Researcher: The target is a CENP-V/GFA domain-containing protein from Sulfitobacter: MSEQIELSGNCMCGAVTVTATASDPVLRACHCEMCRQHNSFAFVNIQTDADSIKISGPVKVFKSSDWAQRAFCETCGSTLWCGMQHDGSRNLAAGLFPDLGGAKMVQEYFSDDCLIGDGFAGDHQKLTRQETFALFAPSEGDNQ

The starting antibody Fv, numbered sequentially along each chain, is: VH: QVQLQESGPGLVKPSETLSLTCTVSGFDDPVFNLHWVRQAPGKGLEWLGVIDSDGDTHYNTPFTSRLTISVDTSKNQFSLKLSSVTAADTAVYYCARLLSNYLYHWGQGTLVTVSS VL: EIVLTQSPDFQSVTPKEKVTITCRASQSVGTNLHWYQQKPDQSPKLLIKHASTLQSGIPSRFSGSGSGTDFTLTINSLEAEDAATYYCQQISNYQVTFGQGTKLEIK

Predicted starting complex, target first:
Amino acid sequence: MSEQIELSGNCMCGAVTVTATASDPVLRACHCEMCRQHNSFAFVNIQTDADSIKISGPVKVFKSSDWAQRAFCETCGSTLWCGMQHDGSRNLAAGLFPDLGGAKMVQEYFSDDCLIGDGFAGDHQKLTRQETFALFAPSEGDNQ
Amino acid sequence: QVQLQESGPGLVKPSETLSLTCTVSGFDDPVFNLHWVRQAPGKGLEWLGVIDSDGDTHYNTPFTSRLTISVDTSKNQFSLKLSSVTAADTAVYYCARLLSNYLYHWGQGTLVTVSS
Amino acid sequence: EIVLTQSPDFQSVTPKEKVTITCRASQSVGTNLHWYQQKPDQSPKLLIKHASTLQSGIPSRFSGSGSGTDFTLTINSLEAEDAATYYCQQISNYQVTFGQGTKLEIK
Repeated sequence: MSEQIELSGNCMCGAVTVTATASDPVLRACHCEMCRQHNSFAFVNIQTDADSIKISGPVKVFKSSDWAQRAFCETCGSTLWCGMQHDGSRNLAAGLFPDLGGAKMVQEYFSDDCLIGDGFAGDHQKLTRQETFALFAPSEGDNQ
Repeated sequence: QVQLQESGPGLVKPSETLSLTCTVSGFDDPVFNLHWVRQAPGKGLEWLGVIDSDGDTHYNTPFTSRLTISVDTSKNQFSLKLSSVTAADTAVYYCARLLSNYLYHWGQGTLVTVSS
Repeated sequence: EIVLTQSPDFQSVTPKEKVTITCRASQSVGTNLHWYQQKPDQSPKLLIKHASTLQSGIPSRFSGSGSGTDFTLTINSLEAEDAATYYCQQISNYQVTFGQGTKLEIK
């Protein structure tokens, strides 16, 4: 059996439950404006195996731009995930899980949008807006 | 486990409407992107369109005038209707669920023959 | 629309041979290129996701490589059960496209 971890968590009120496995459990933070608006400061997510994600309960999804969508508990407002509309990706909010299995932060995105300085402590990558777009674009035109 | 099953008439007359249903079981995720893909005998895979959990649809360009994809959430059923069919629409029709850029859950497919 | 072009369309192969199938995208797709195997009368089955990540349960003789526009699926030592049609797939702006397929047959 591989060294994957199992994650089990819920929203603040308990009405939404989330389970997943993570074969490569790392943390990432996003400082973009919408992530700050939704999460107060940064959206910190944990990488999971997409085909293992199970979510149950009153989930509300908000299409926050032409390309992004954001989910939260309809009852209590807890952030659940952020993802891309067109490909079904879901980046799970790390705060849902009481135990992250020792996952470490490996990247911060949109670090030049961070409001109060250096972001999270550590020696991981901190990417600017342009660097973040370049990482996700197959070419310069694909991030539109 | 998520399972997808296509159903509908195996034979449709030319000029009529092909109508299929994809029934989803084991699906407790409130958010999904469900795709329809077809394959003519001996031919490759052809993407038709997608519907998301809000009912928003996107169709492959050649089909925009003939294709309707819909969802009935009370029955966990997704529908495909293709109007004005010809023999060129004879194919195996699949429904498939998208996960993180790739189509992961596939139905078994159902053959639809368009013949007089 | 991003067009995916596979090569070859057809290949007759001998067991134990190394087989290479290519997929070229008309525009860069980064590493968001996926490979499927389809046996006769069956649904497509995911083999490789994100260019090079082997799907759970797929034999290690399958591997994928590439980024941008040029991608390769490799079968290092062909088995008889690998006779199938192989497709590459991408998605951009909701639009899914598949390569035209590569059919492998055993000699």

Modeller: Every structure and binding outcome here is a computed prediction, with no experimental measurement behind it.

Researcher: Say we change VH serine 100 to histidine and VH tyrosine 102 to lysine. Gain, loss, or no real change in binding?

Modeller: A large predicted loss. In CDR-H3, Ser100 forms a backbone-to-backbone hydrogen bond with target Asp87, while Tyr102 grazes target Ala50 and Asp51. The variant cannot be placed reliably, so neither substitution can be singled out.

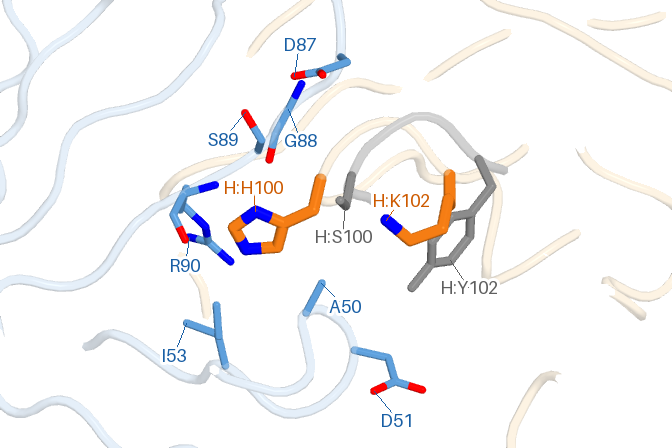
VH serine 100 to histidine and tyrosine 102 to lysine, overlaid on the earlier pose, with old side chains gray, new ones orange, and target residues including Asp51 and Asp87 blue. In every panel, a dashed line is a polar contact in that particular model; the text follows the consensus of the predictions, so the two can differ.

Researcher: Is binding diminished with VH arginine 97 to tyrosine and VL glutamine 55 to histidine?

Modeller: Yes, predicted binding falls sharply. Removing VH Arg97 might relieve repulsion from target Arg90, but the pair also replaces VL Gln55, which hydrogen-bonds to target Asp51. The new contacts are too uncertain to interpret.

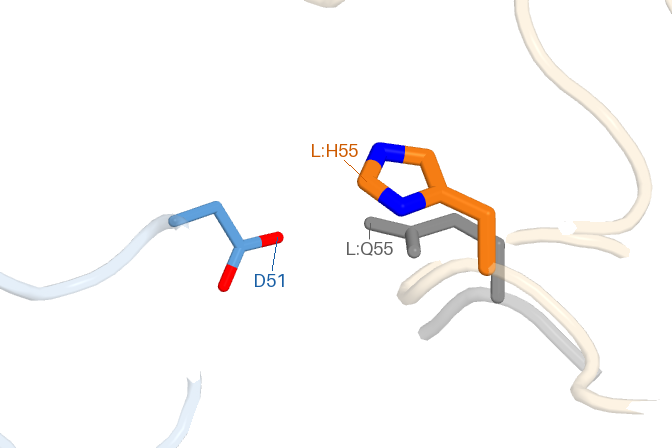
VL glutamine 55 to histidine, beside target Asp51.

Researcher: Is the effect of VH leucine 98 to histidine with VH asparagine 101 to glutamate positive, negative, or null?

Modeller: Strongly negative for computed affinity. Both original residues rest against target Asp87, and VH Asn101 also bonds to its backbone. Glutamate could be repelled by that acid, though there is no dependable pose to check.

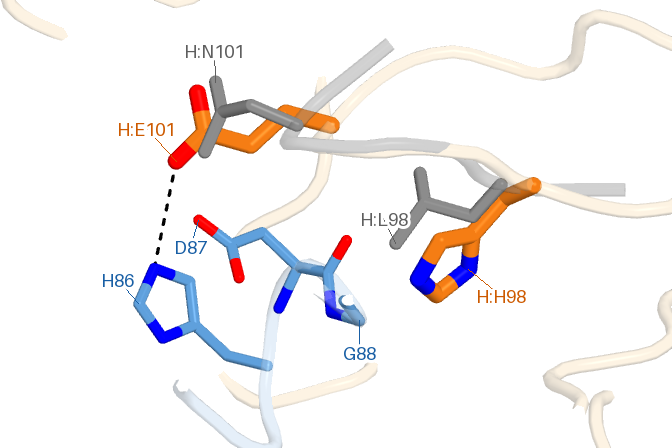
VH leucine 98 to histidine and asparagine 101 to glutamate, near target His86, Asp87 and Gly88.

Researcher: Rank VH aspartate 54 to leucine against the start, still our working design. Which binds more strongly?

Modeller: The working design, by prediction. Asp54 in CDR-H2 lies against target Lys63 and forms a salt bridge with it. Leucine cannot pair with that charge, a plausible cause, although the variant's placement is unresolved.

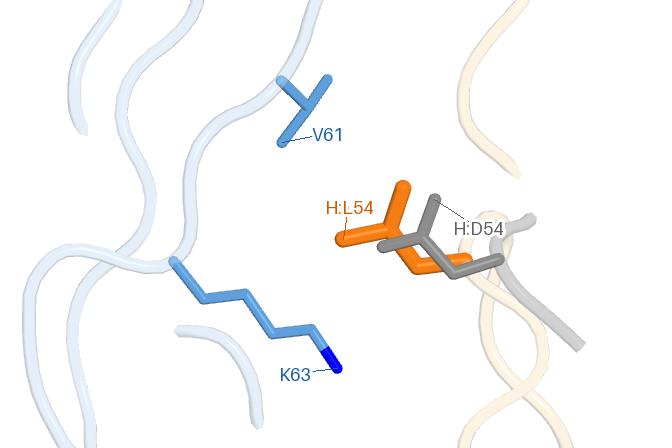
VH aspartate 54 to leucine, near target Val61 and Lys63.

Researcher: Do VH aspartate 52 to tyrosine and VH leucine 98 to methionine make a stronger binder?

Modeller: Yes, much stronger in the prediction, and this becomes the working design. VH position 52 trades a salt bridge with target Lys63 for packing against target Gln85 and His86, plus a hydrogen bond to the His86 backbone. VH Met98 rests on target Asp87 as leucine did. VH Asn33 loses its bond to the target Gln85 backbone, and VL Ile91 its packing on Asp87. The broad aromatic ring may outweigh those losses, but methionine could also contribute.

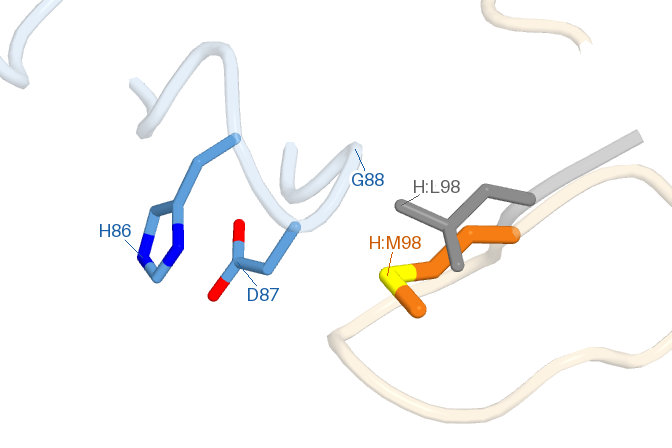
VH leucine 98 to methionine, near target His86, Asp87 and Gly88.

Researcher: Say we add VH valine 31 to leucine and VH arginine 97 to glutamate. Gain, loss, or no real change?

Modeller: A large loss of modelled binding, with no trustworthy pose. Val31 in CDR-H1 nestles against target Val61 and Trp81, where leucine may be too bulky. Glutamate would seem a better neighbour than arginine for target Arg90, so charge alone does not explain this.

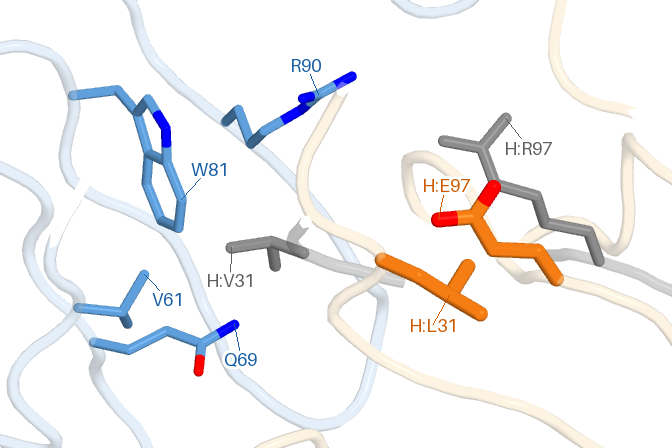
VH valine 31 to leucine and arginine 97 to glutamate, with target Val61, Trp81 and Arg90.

Researcher: Does VL serine 92 to glutamine diminish binding?

Modeller: No, predicted binding is about the same, and serine stays. This CDR-L3 residue has no consistent target contact, and the longer glutamine only brushes target Ser139.

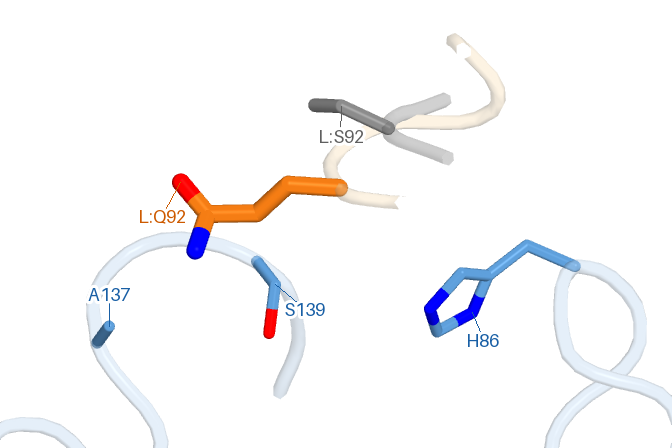
VL serine 92 to glutamine, near target His86, Ala137 and Ser139.

Researcher: Is VH aspartate 29 to glutamine positive, negative, or null for affinity?

Modeller: Strongly negative, as computed. Asp29 in CDR-H1 forms a salt bridge with target Arg90. With neutral glutamine as the only change, no convincing pose emerges, suggesting that this charge pair anchors the loop.

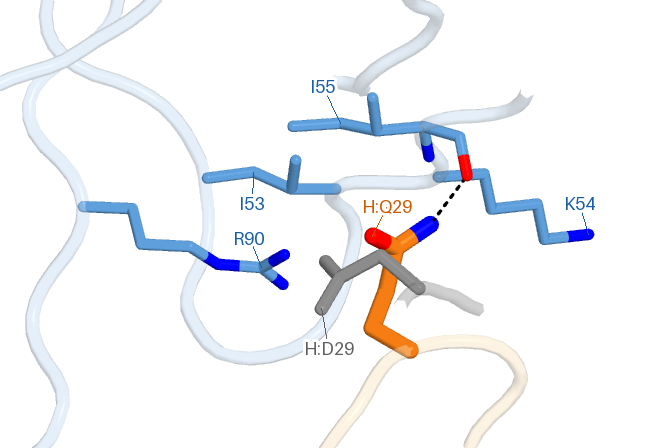
VH aspartate 29 to glutamine, near target Lys54, Ile55 and Arg90.

Researcher: Rank VH valine 31 to alanine against the working design.

Modeller: The variant is predicted to bind more strongly and is carried forward. Alanine keeps the contacts with target Val61 and Trp81, and neighbouring VH Pro30 now reaches Val61 too. The smaller side chain probably lets the loop settle closer.

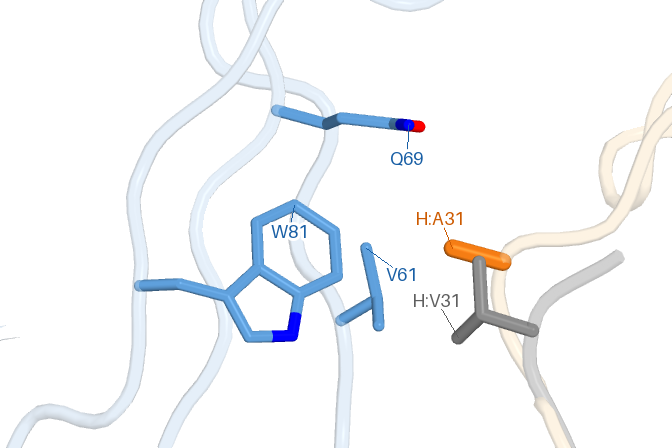
VH valine 31 to alanine, with target Val61, Gln69 and Trp81.

Researcher: Is the VH tyrosine 52 to lysine variant a stronger binder?

Modeller: No, it is predicted to be far weaker. Lysine hydrogen-bonds to target Gln85, but gives up the ring's packing and brings positive charge near target Lys63, a likely repulsion. VH Pro30 loses target Val61, and VH Asp54 loses a hydrogen bond to Gln85. New contacts from VH Asn33 and VL Tyr94 do not compensate.

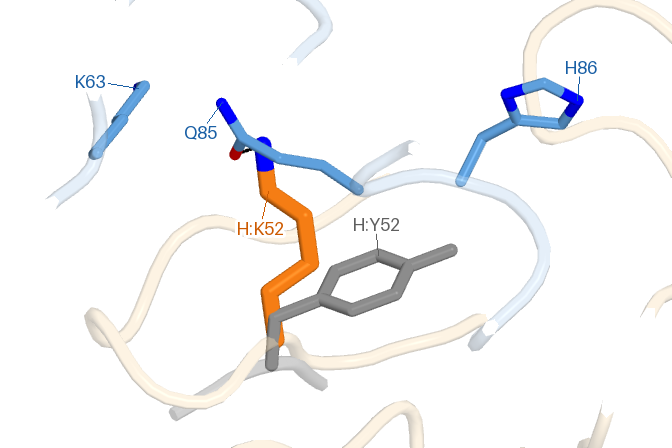
VH tyrosine 52 to lysine, with target Lys63, Gln85 and His86.

Researcher: Suppose we change VH alanine 31 to tryptophan and VH tyrosine 104 to serine. Gain, loss, or no real change?

Modeller: A predicted loss. Tryptophan spreads across target Gln69, Trp81, Gln85, Gly88 and Arg90, but neither it nor VH Pro30 holds target Val61, and the bond from VH Asp54 to Gln85 disappears. Serine keeps little of tyrosine's packing against target Asp51. Either substitution could be responsible.

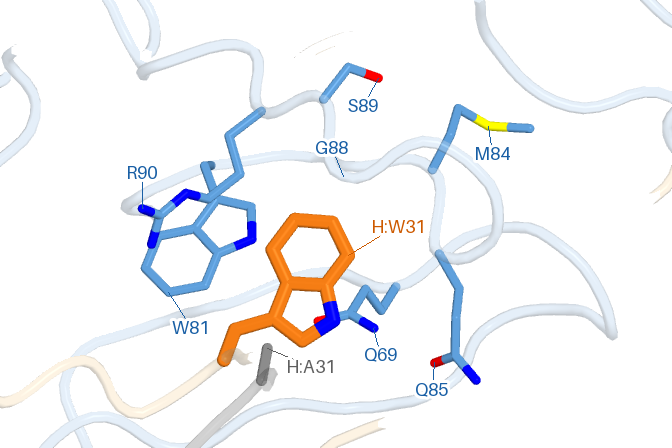
VH alanine 31 to tryptophan, with target Gln69, Trp81, Gln85 and Arg90.

Researcher: Is binding diminished by VH tyrosine 104 to phenylalanine?

Modeller: No, modelled binding holds level, and tyrosine stays. Either ring lies against target Asp51, so the hydroxyl appears dispensable.

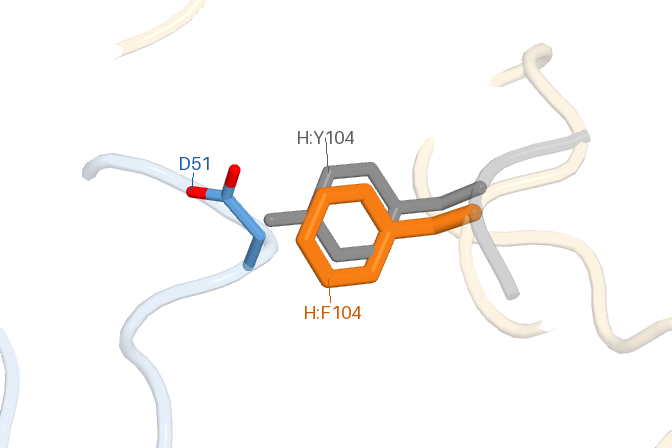
VH tyrosine 104 to phenylalanine, beside target Asp51.

Researcher: And VH tyrosine 52 to glutamate with VL isoleucine 91 to threonine: positive, negative, or null?

Modeller: Essentially null for predicted affinity, so neither is kept. Glutamate exchanges the ring's contacts with target Gln85 and His86 for a salt bridge to target Lys63. Threonine only skims His86, where isoleucine packed, and several surrounding contacts shift. The charge pair may offset lost packing, which would fit lysine's poor showing at VH position 52.

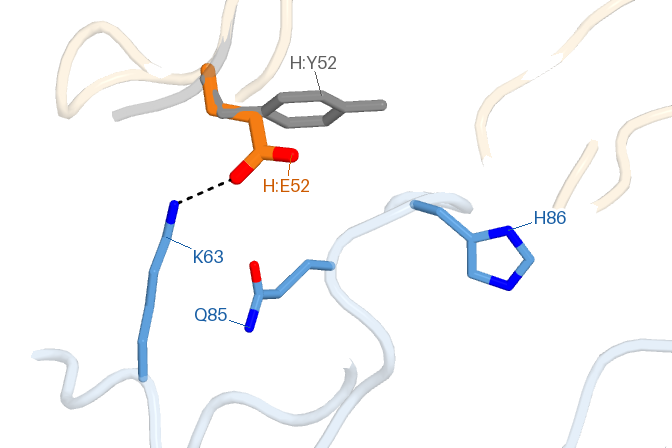
VH tyrosine 52 to glutamate, with target Lys63, Gln85 and His86.

Researcher: Rank VL serine 92 to glutamine against the working design, now that it carries VH Ala31.

Modeller: They look equivalent in the prediction, so serine remains. Both side chains make only glancing contact with target Ser139. VH Pro30 slips off target Val61 at no evident cost.

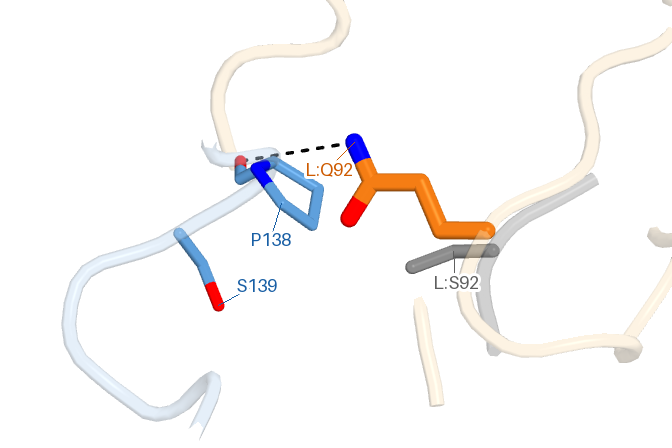
VL serine 92 to glutamine, near target Pro138 and Ser139.

Researcher: Do VH serine 100 to aspartate and VH asparagine 101 to glycine give a stronger binder?

Modeller: Yes, stronger as modelled, and both join the working design. Both backbone bonds to target Asp87 survive, although asparagine's additional hydrogen bond goes. VH Asp100 gains packing on target Ala50, as does VL Tyr94 on target Gln85. Glycine's flexibility might help the loop accommodate a new acid close to Asp87, but the two effects cannot be separated.

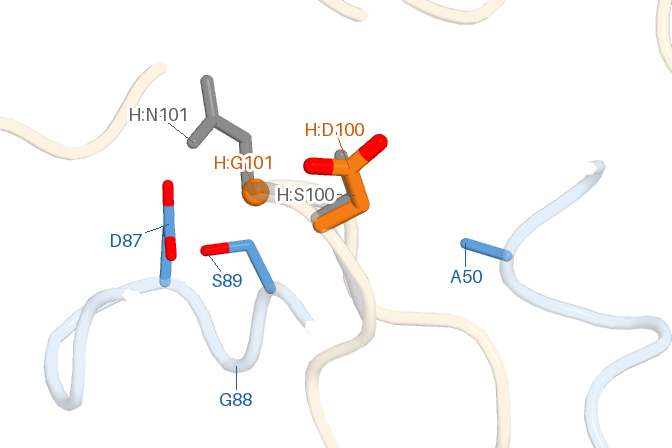
VH serine 100 to aspartate and asparagine 101 to glycine, near target Ala50 and Asp87.

Researcher: Say we introduce VH asparagine 33 to threonine and VH tyrosine 102 to arginine. Gain, loss, or no real change?

Modeller: A large predicted loss. Threonine drops a faint contact with target Gly88, and arginine brushes only target Ala50, where tyrosine also reached Asp51. The damage may be indirect: VL Lys49 loses its salt bridge to target Asp51, and VL Ile91 its packing against target His86.

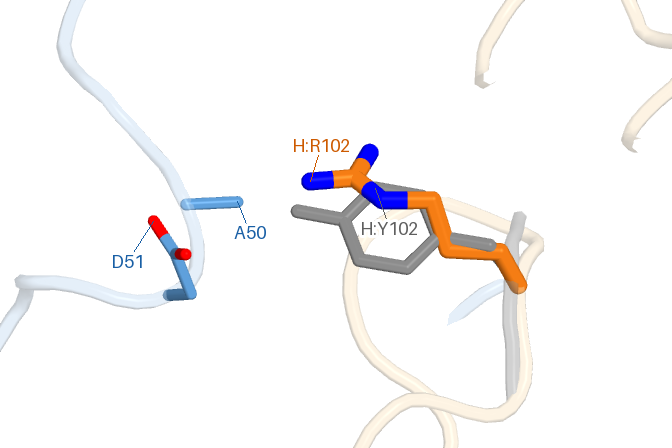
VH tyrosine 102 to arginine, near target Ala50 and Asp51.

Researcher: Is binding diminished with VH aspartate 29 to glutamine and VH aspartate 100 to isoleucine?

Modeller: Yes, greatly, according to the prediction. Glutamine again cannot form the salt bridge to target Arg90, which may be explanation enough. Without a reliable pose, it is unclear whether isoleucine keeps the contacts with target Ala50 and Asp87.

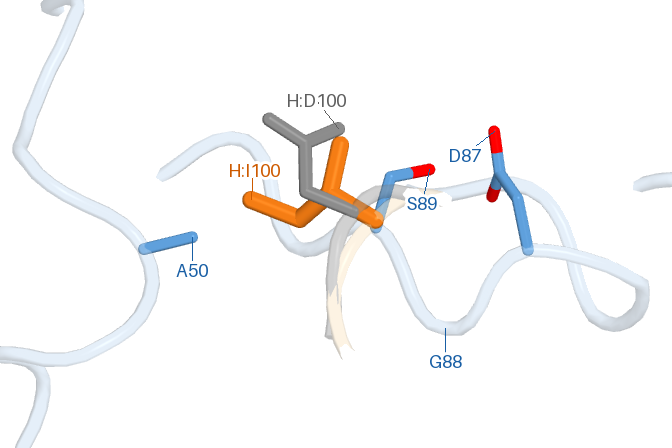
VH aspartate 100 to isoleucine, overlaid on the earlier pose near target Ala50 and Asp87.

Researcher: Which design ranks highest overall?

Modeller: The one carrying VH Ala31, Tyr52, Met98, Asp100 and Gly101, with VL unchanged. It has a confidently modelled interface and is predicted to bind far better than the start: VH: QVQLQESGPGLVKPSETLSLTCTVSGFDDPAFNLHWVRQAPGKGLEWLGVIYSDGDTHYNTPFTSRLTISVDTSKNQFSLKLSSVTAADTAVYYCARMLDGYLYHWGQGTLVTVSS VL: EIVLTQSPDFQSVTPKEKVTITCRASQSVGTNLHWYQQKPDQSPKLLIKHASTLQSGIPSRFSGSGSGTDFTLTINSLEAEDAATYYCQQISNYQVTFGQGTKLEIK

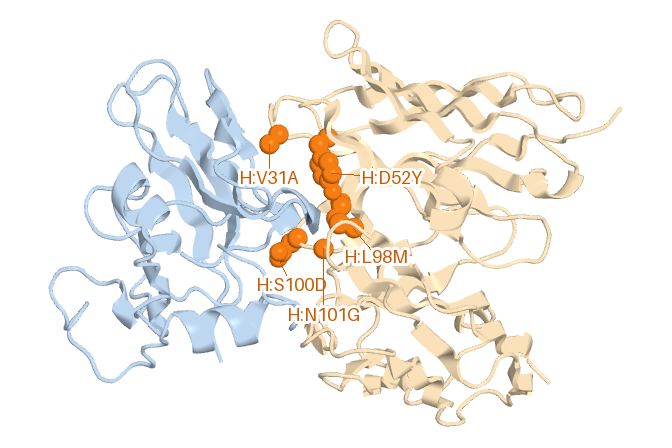
The final complex, with the target pale blue, the binder pale orange, and side chains that differ from the start as orange spheres.

Researcher: What does this target want from a binder?

Modeller: The predictions favor an acid at VH 29 facing target Arg90, and a small side chain at VH 31 against target Val61 and Trp81. At VH 52 they favor tyrosine against target Gln85 and His86, though glutamate does comparably alongside VL Thr91. Nearby, VH Asp54 and Asp56 engage target Gln85 and Lys63 respectively.

Target Asp87 is held by packing from VH Met98 and backbone bonds from VH Asp100 and Gly101, favored as a pair. Target Asp51 takes an aromatic ring at VH 104 and polar partners in VL Lys49 and Gln55, while VL Ile91 and Tyr94 cover target His86.

The predictions argue against neutralizing VH Asp29, or placing leucine at VH 54 or lysine at VH 52. Bulk at VH 31, positive charge at VH 102 and replacing VH Arg97 also look unfavorable, though that evidence comes only from paired substitutions.